# Designing a minibinder against a Rhodospirillaceae globin

The target is a globin, or possibly one domain of it, from a Rhodospirillaceae bacterium.

Target sequence: MSTDLDFEAVAEAFYAALFREAPDVERLFRDETNKTVMFVNALESISGLERGDPHFADFMAMLGQRHRDIGITQQHLKAGWTAFNEALDVGGGNLTLPRRQFYRDAFKKLVAAMNYDPDDLH

The binder is an 81-residue miniprotein.

Starting design: PDLASLFFELLQVINYAMEVRVKTRGEDNSELYKKMVEVFRAIDRVKASGLDEEDVKELERLMDELRELVDRIEREYRERQ

Folding the sequences together gives this model.
């Protein structure tokens, strides 16, 4: 796991922005949900895709289907993209421009692996 | 149990699995991913069958197996530290 990102601060900022941009998404989270762990797990999922493990690719596709089953739409992913970029600005601290782009590219890879459209985020 | 309760239980088990995956840096996770796919397929069957009793039991069994696998992975990682 990279140490150049304060994951707790970024996750906090991400969910605050996400729930502001897409309030209907907030109802999908229960009190016992550890949002920081979910956020960190999302970022770590990129390494599994890069290793080319076919079971991981299957898992990501099925996780994407679970999101669609509970009502997560492409429009929600647009809100997520906005929230993620804001979170990097607030909680990312001293990220270099290449490292910020690395994380933005990582988000797009997750979107693609979950069978949403990584080119329709803006 | 109803479908919503099963989904929440599944989400809890998956979140736990992903927490352990982060902690262990994904070193030996093909078995974990395979088990998670089996759980996802099982809940798809529960949805398709309208909560057929045998499908629900199989889903619950697989979720227990996933929880046990995750417990084992975390324990073995701690013992190596």
């Amino acid at each position: 796991m990279s140490t150049d990102l304060d994951f707790e601060a970024v996750a906090e900022a991400f969910y605050a922005a996400l729930f502001r941009e897409a309030p209907d998404v907030e109802r999908l989270f229960r009190d016992e949900t550890n949002k920081t762990v979910m956020f960190v797990n999302a970022l770590e999922s990129i390494s599994g895709l890069e290793r080319g493990d076919p079971h991981f690719a299957d898992f990501m596709a099925m996780l994407g289907q679970r999101h669609r089953d509970i009502g997560i739409t492409q429009q929600h992913l647009k809100a997520g993209w906005t929230a993620f970029n804001e979170a990097l600005d607030v909680g990312g601290g001293n990220l270099t421009l290449p490292r910020r782009q690395f994380y933005r590219d990582a988000f797009k890879k997750l979107v693609a692996a979950m069978n949403y459209d990584p080119d329709d985020l803006h | 149990p109803d479908l919503a309760s099963l989904f929440f239980e599944l989400l809890q088990v998956i979140n736990y699995a992903m927490e352990v995956r982060v902690k262990t840096r994904g070193e030996d996770n093909s078995e974990l991913y395979k088990k998670m796919v089996e759980v996802f397929r099982a809940i798809d069957r529960v949805k398709a069958s309208g909560l057929d009793e045998e499908d629900v039991k199989e889903l619950e069994r697989l979720m227990d197996e996933l929880r046990e696998l995750v417990d084992r992975i975390e324990r073995e990682y701690r013992e190596r530290q």

The site spans two helical stretches of the target, Val37 to Ser45 and His55 to Asp69, and neighbouring loops. It mixes greasy side chains, such as Met38, Phe59 and Met62, with acidic ones, such as Glu44, Glu50 and Asp58. The binder faces it with its first two helices and the loop between them.

Every structure and binding verdict here is computed, not measured. Each mutant is compared with the parent, meaning the best design so far.

## Met36 to Glu

Does Met36 to Glu improve predicted binding, or is it a liability?

Prediction: Neither; it's about neutral. Both side chains rest against target Phe59 from the binder's second helix, although binder Arg21 loses touch with target Glu44 in the mutant. Glutamate's methylene groups may be enough to replace methionine here. The parent stays.

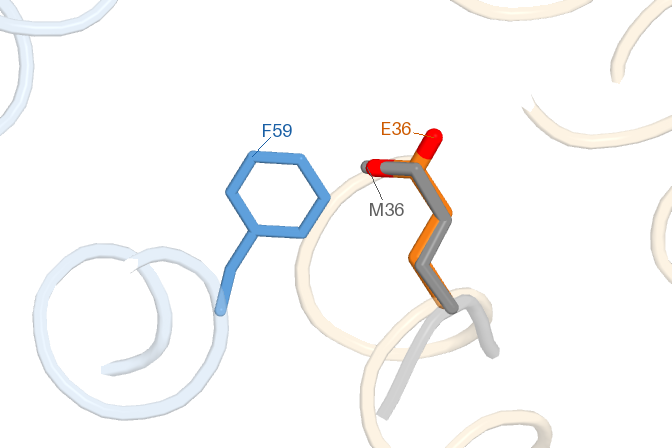
Met36 to Glu beside target Phe59, with the old side chain gray, the new one orange and target residues blue. These views use one predicted model apiece and draw its polar contacts as dashes; the discussion ignores those that don't recur across predictions.

## Met18 to Leu

Does Met18 to Leu strengthen modelled binding?

Prediction: Yes, it strengthens binding. In the first helix, methionine touches target Asn41 and Phe59, whereas leucine lies against Asn41 and Met38. Binder Arg21 gains a salt bridge to target Glu44, while a few second-helix contacts lapse. The shorter, branched side chain may fit this setting more snugly. This mutant becomes the parent.

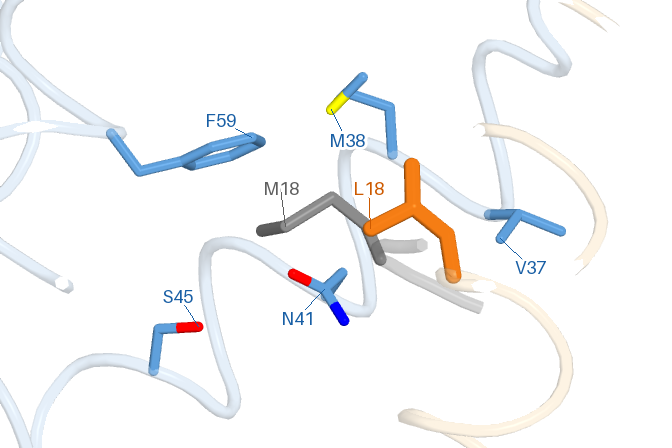
Met18 to Leu with target Val37, Met38, Asn41, Ser45 and Phe59.

## Phe7 to Tyr, Asn15 to Val and Lys34 to Glu

Does this triple mutant retain less predicted affinity than the parent?

Prediction: Yes, much less. The binder shifts on the target. Tyr7 newly reaches target Arg66 and Ile70, Val15 trades a faint touch on target Thr33 and Asn34 for Met38, and position 34 stays against target His55. Binder Arg21 loses its salt bridge and hydrogen bond to target Glu44, which may outweigh the added packing. No single substitution can be blamed.

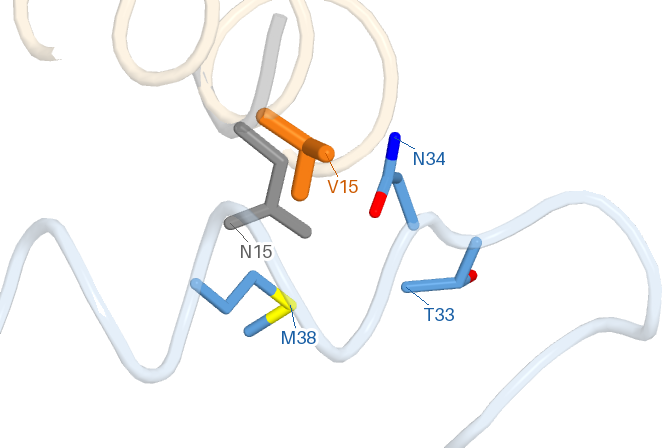
Asn15 to Val with target Thr33, Asn34 and Met38, the old binder laid onto the new pose.

## Phe8 to Lys, Gln12 to Glu and Val37 to Ala

Do these substitutions improve predicted binding, or are they a liability?

Prediction: They improve binding. Binder positions 8 and 12 make no steady contact before or after. In the second helix, Val37 touches target Asp58 and Phe59, and alanine keeps only Asp58. Binder Arg21 gives up a backbone hydrogen bond to target Glu44 but reaches Ser45 and Glu50, and binder Asn29 also bonds to Glu50.

A smaller residue at 37 may let the helix settle closer, though its effect is not isolated. All three substitutions carry forward.

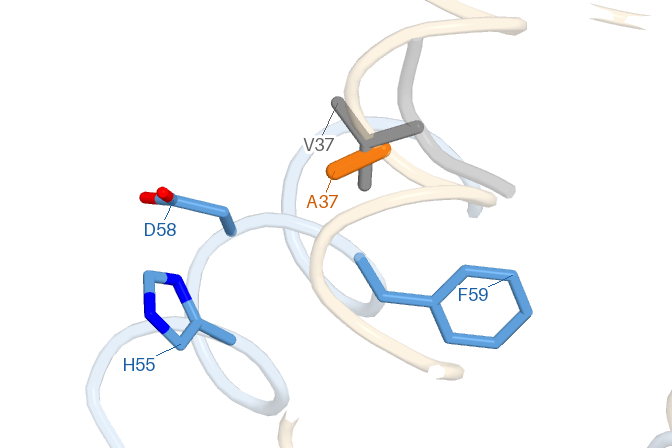
Val37 to Ala with target His55, Asp58 and Phe59.

## Leu18 to Phe

Does Leu18 to Phe strengthen modelled binding?

Prediction: No, binding gets much weaker. The ring keeps leucine's packing against target Met38 and Asn41 and adds Phe59. Those contacts do not explain the loss, but a rigid aromatic may be too bulky here.

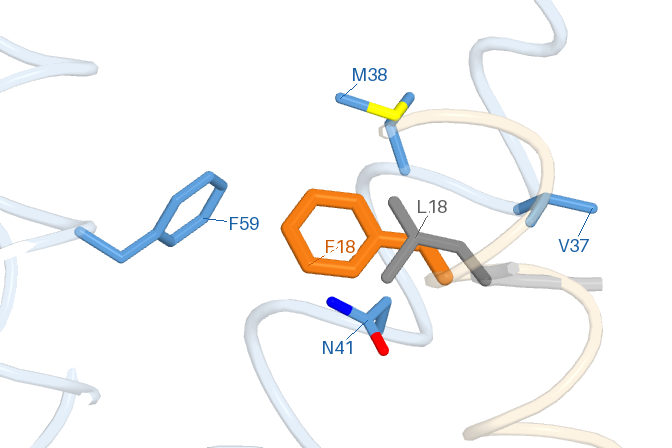
Leu18 to Phe with target Val37, Met38, Asn41 and Phe59.

## Arg25 to Asn

Does the Arg25 to Asn mutant retain less predicted affinity than the parent?

Prediction: Yes, far less. From the binder's loop, arginine forms a salt bridge with target Glu44. Short, neutral asparagine cannot, which may be why the mutant finds no reliable docking position.

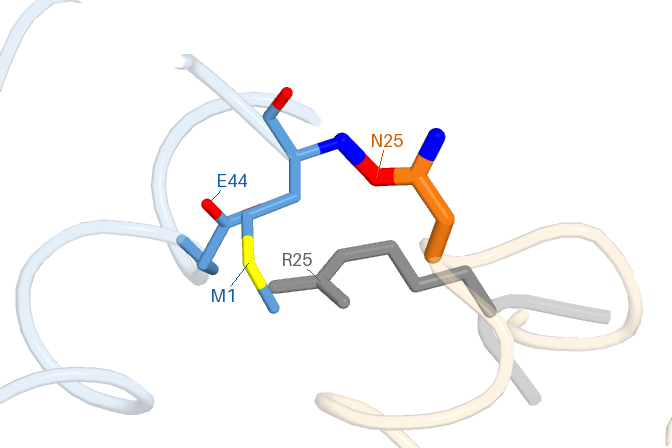
Arg25 to Asn with target Met1 and Glu44.

## Asn29 to His

Does Asn29 to His improve predicted binding, or is it a liability?

Prediction: It improves binding. This loop asparagine hydrogen-bonds to target Glu50 and packs against it, while histidine only grazes it. The contacts leave the gain unexplained. His29 joins the parent.

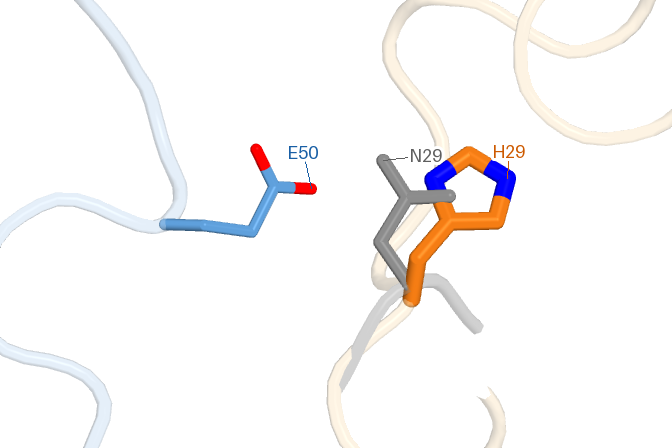
Asn29 to His beside target Glu50.

## Arg25 to Met

Does Arg25 to Met strengthen modelled binding?

Prediction: No, binding gets much weaker. Methionine still lies against target Glu44 but cannot make arginine's salt bridges to Glu44 and Glu8. Among other rearrangements, binder Arg21 loses its bridge to target Glu50. Length without positive charge seems insufficient.

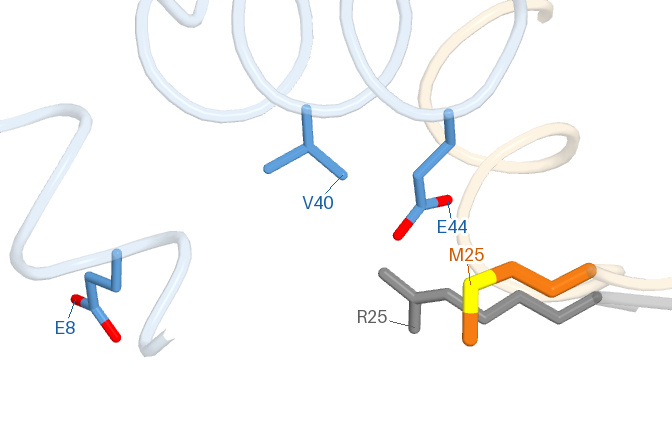
Arg25 to Met with target Glu8, Val40 and Glu44.

## Phe7 to Gln and Leu18 to Ser

Does this double mutant retain less predicted affinity than the parent?

Prediction: Yes, much less. Gln7 loses phenylalanine's contact with target Arg66. Ser18 hydrogen-bonds to target Asn41 and touches Val37, but leaves Met38. Binder Arg21 also lets go of target Asn41, Ser45 and Glu50. Both substitutions remove hydrophobic surface, and either could be responsible.

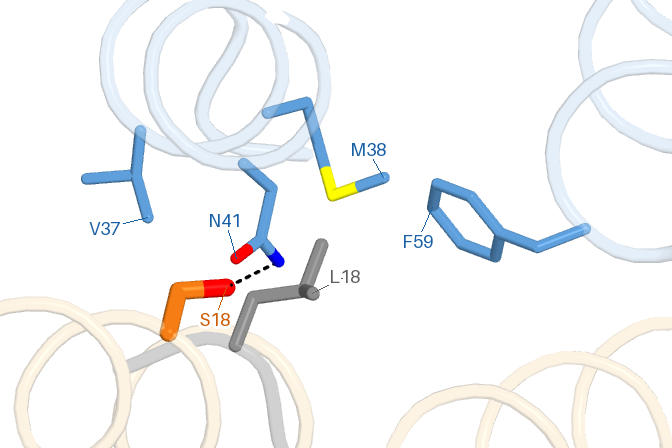
Leu18 to Ser with target Val37, Met38, Asn41 and Phe59.

## Leu11 to Lys and Phe40 to Ile

Do these substitutions improve predicted binding, or are they a liability?

Prediction: They're a liability. In the first helix, Lys11 keeps leucine's contact with target Thr33 and adds Glu32. In the second, Ile40 keeps target Met62 but exchanges Phe59 for Arg66, and binder Lys47 loses its salt bridge to target Asp69. Giving up ring-to-ring packing is a plausible cost, though the two substitutions are not separated.

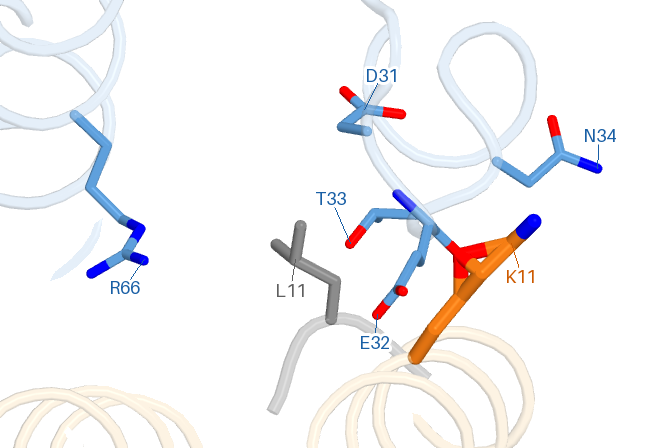
Leu11 to Lys with target Asp31, Glu32, Thr33, Asn34 and Arg66.

## Val22 to Leu and Phe40 to Tyr

Does this pair strengthen modelled binding?

Prediction: Yes, it strengthens binding. Val22, late in the first helix, only brushes the target, while the longer leucine settles against target Val40 and Asn41. Tyr40 preserves the aromatic contact with target Phe59 and Met62. Leucine may fill a gap, but the credit belongs to the pair, and both enter the parent.

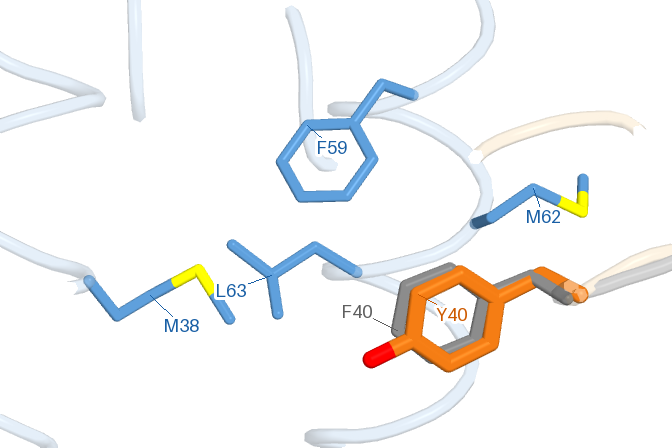
Phe40 to Tyr with target Met38, Phe59, Met62 and Leu63.

## Leu18 to Met

Does the Leu18 to Met mutant retain less predicted affinity than the parent?

Prediction: No, it retains about the same. Methionine now matches leucine's packing on target Met38 and Asn41 and its backbone hydrogen bond to Asn41. Leucine's earlier advantage apparently depends on the surrounding residues. Leu18 stays.

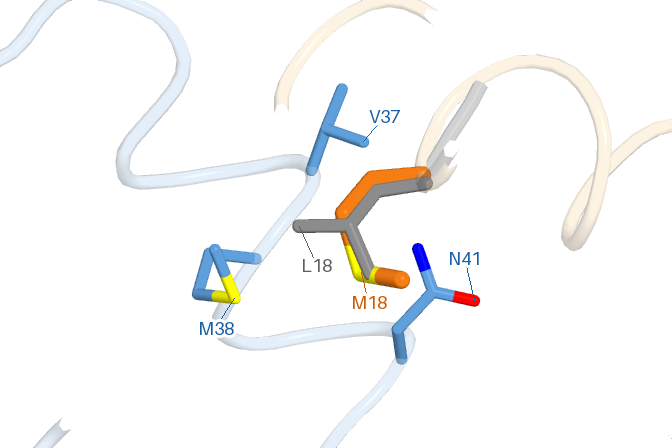
Leu18 to Met with target Val37, Met38 and Asn41.

## Phe7 to Trp and Tyr33 to Glu

Do these substitutions improve predicted binding, or are they a liability?

Prediction: They're a severe liability. The mutant has no dependable placement on the target. In the parent, Phe7 touches target Arg66, while Tyr33 in the second helix hydrogen-bonds to target Ser45 and nestles among Glu50, His55, Phe56 and Phe59. Glutamate would remove that ring and put negative charge near Glu50, although the larger Trp7 may also contribute.

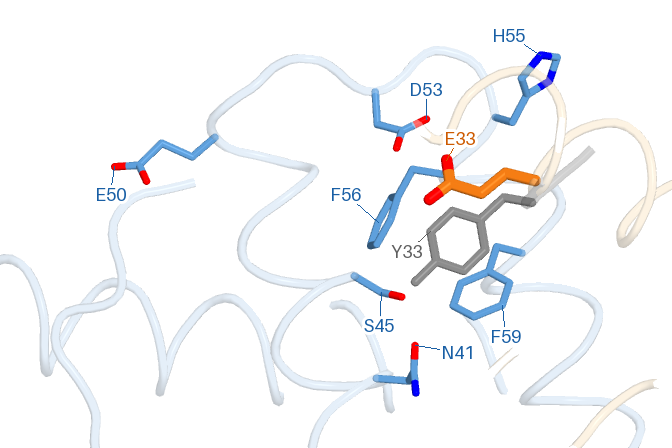
Tyr33 to Glu with target Asn41, Ser45, Glu50, Asp53, His55, Phe56 and Phe59.

## Glu19 to Val, Tyr33 to Arg and Met36 to Ala

Does this trio strengthen modelled binding?

Prediction: No, binding gets far weaker. No trustworthy complex emerges. In the parent, Glu19 touches target Val37, Met36 touches target Phe59, and Tyr33 fills the aromatic pocket. Arginine would suit the nearby acids yet may replace the ring poorly. Losing Tyr33 is again a suspect, but it is not tested alone.

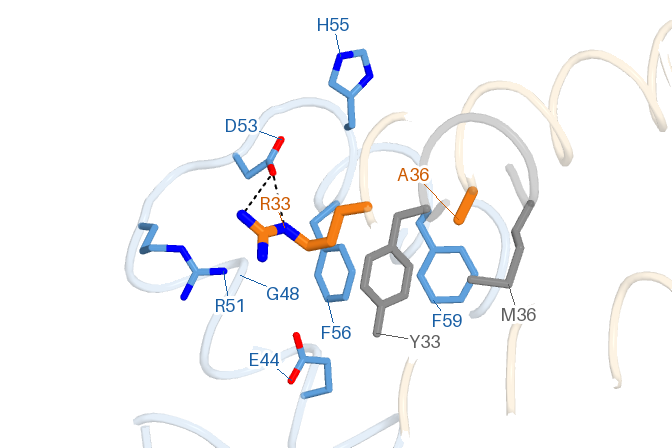
Tyr33 to Arg and Met36 to Ala with target Glu44, Gly48, Arg51, Asp53, His55, Phe56 and Phe59.

## Ala37 to Tyr

Does the Ala37 to Tyr mutant retain less predicted affinity than the parent?

Prediction: Yes, far less. Alanine sits against target Asp58 and Phe59, and with tyrosine the binder's position becomes uncertain. There is probably no room for a ring between the helices.

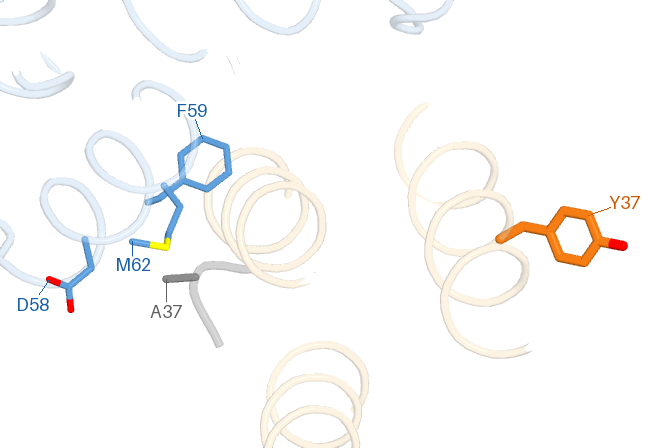
Ala37 to Tyr with target Asp58, Phe59 and Met62, the mutant laid onto the parent's pose.

## Ala37 to Met

Does Ala37 to Met improve predicted binding, or is it a liability?

Prediction: It's a liability. Methionine keeps alanine's contacts with target Asp58 and Phe59. Nearby, binder Tyr40 and Asp44 engage target Arg66 as binder Phe7 leaves it. A flexible chain seems easier to accommodate than tyrosine, but still crowds this spot.

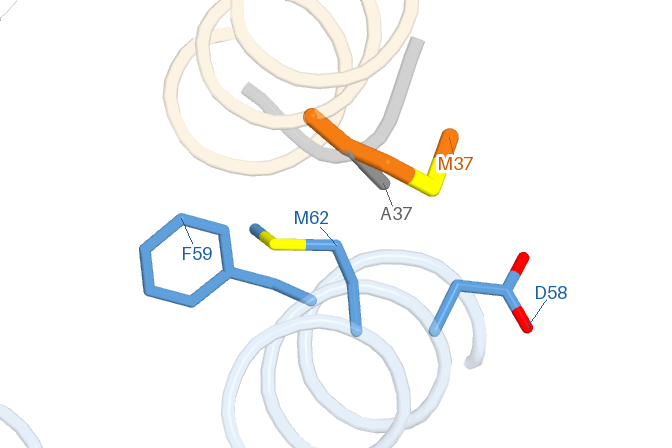
Ala37 to Met with target Asp58, Phe59 and Met62.

## Arg25 to Phe

Does Arg25 to Phe strengthen modelled binding?

Prediction: No, binding gets much weaker. Phenylalanine cannot form arginine's salt bridge to target Glu44, and the mutant does not dock convincingly. Polar, aliphatic and aromatic replacements all fare badly, which points to the charge.

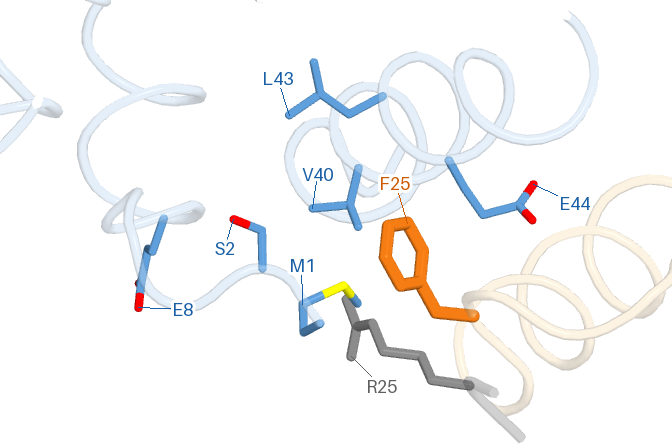
Arg25 to Phe with target Met1, Ser2, Glu8, Val40, Leu43 and Glu44.

## Arg21 to Gln, His29 to Ser and Lys34 to Tyr

Does this triple mutant retain less predicted affinity than the parent?

Prediction: Yes, far less. Its placement is unresolved. In the parent, Arg21 reaches from the first helix to hydrogen-bond with target Asn41 and Ser45 and form salt bridges with Glu44 and Glu50. His29 only skims target Glu50, and Lys34 leans on target His55. Neutral glutamine cannot sustain the salt bridges, making it the likeliest cause, though not an isolated one.

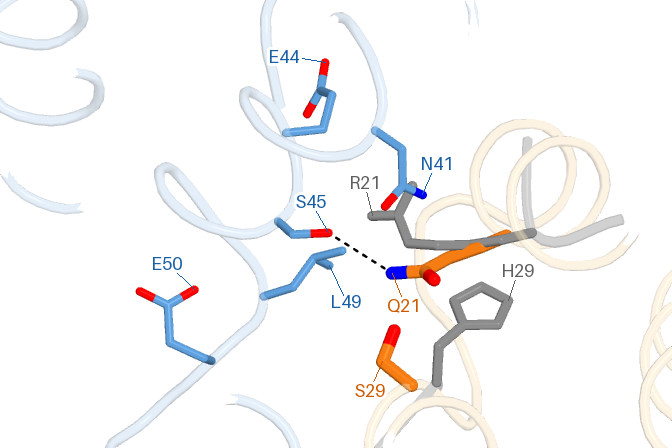
Arg21 to Gln and His29 to Ser with target Asn41, Glu44, Ser45, Leu49 and Glu50.

## The final design

The best design is the Val22 to Leu and Phe40 to Tyr mutant, which also carries Lys8, Glu12, Leu18, His29 and Ala37. It is predicted to bind far better than the start, with a confidently modelled interface.

Final sequence: PDLASLFKELLEVINYALEVRLKTRGEDHSELYKKMAEVYRAIDRVKASGLDEEDVKELERLMDELRELVDRIEREYRERQ

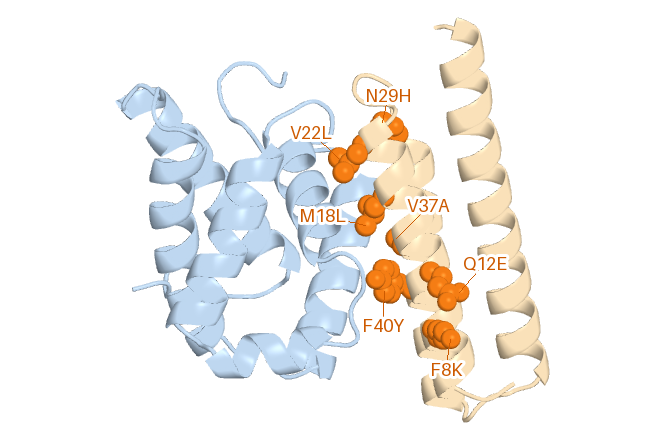
The whole final complex, with the target pale blue, the binder pale orange and side chains that differ from the start as orange spheres.

## What this target wants

The predictions favor positive charge facing target Glu44 and Glu50. Binder Arg25 has the direct evidence, and Arg21 is supported by its contacts and by mutants with several substitutions.

They also favor aromatic rings at binder positions 33 and 40, with Tyr33 among target His55, Phe56 and Phe59, and Tyr40 against Phe59 and Met62. This too rests on combined substitutions. Between them, position 37 does best with a small side chain such as alanine.

Along the first helix, medium-sized aliphatic residues suit the target's Met38, Val40 and Asn41: leucine or methionine at binder position 18, and probably leucine at 22. In the binder's loop, histidine is preferred to asparagine at 29, and in the second helix position 36 tolerates glutamate.

The predictions argue against neutralizing either arginine, replacing Tyr33 with a charged residue, putting phenylalanine at 18 or enlarging 37, even when the change adds contacts.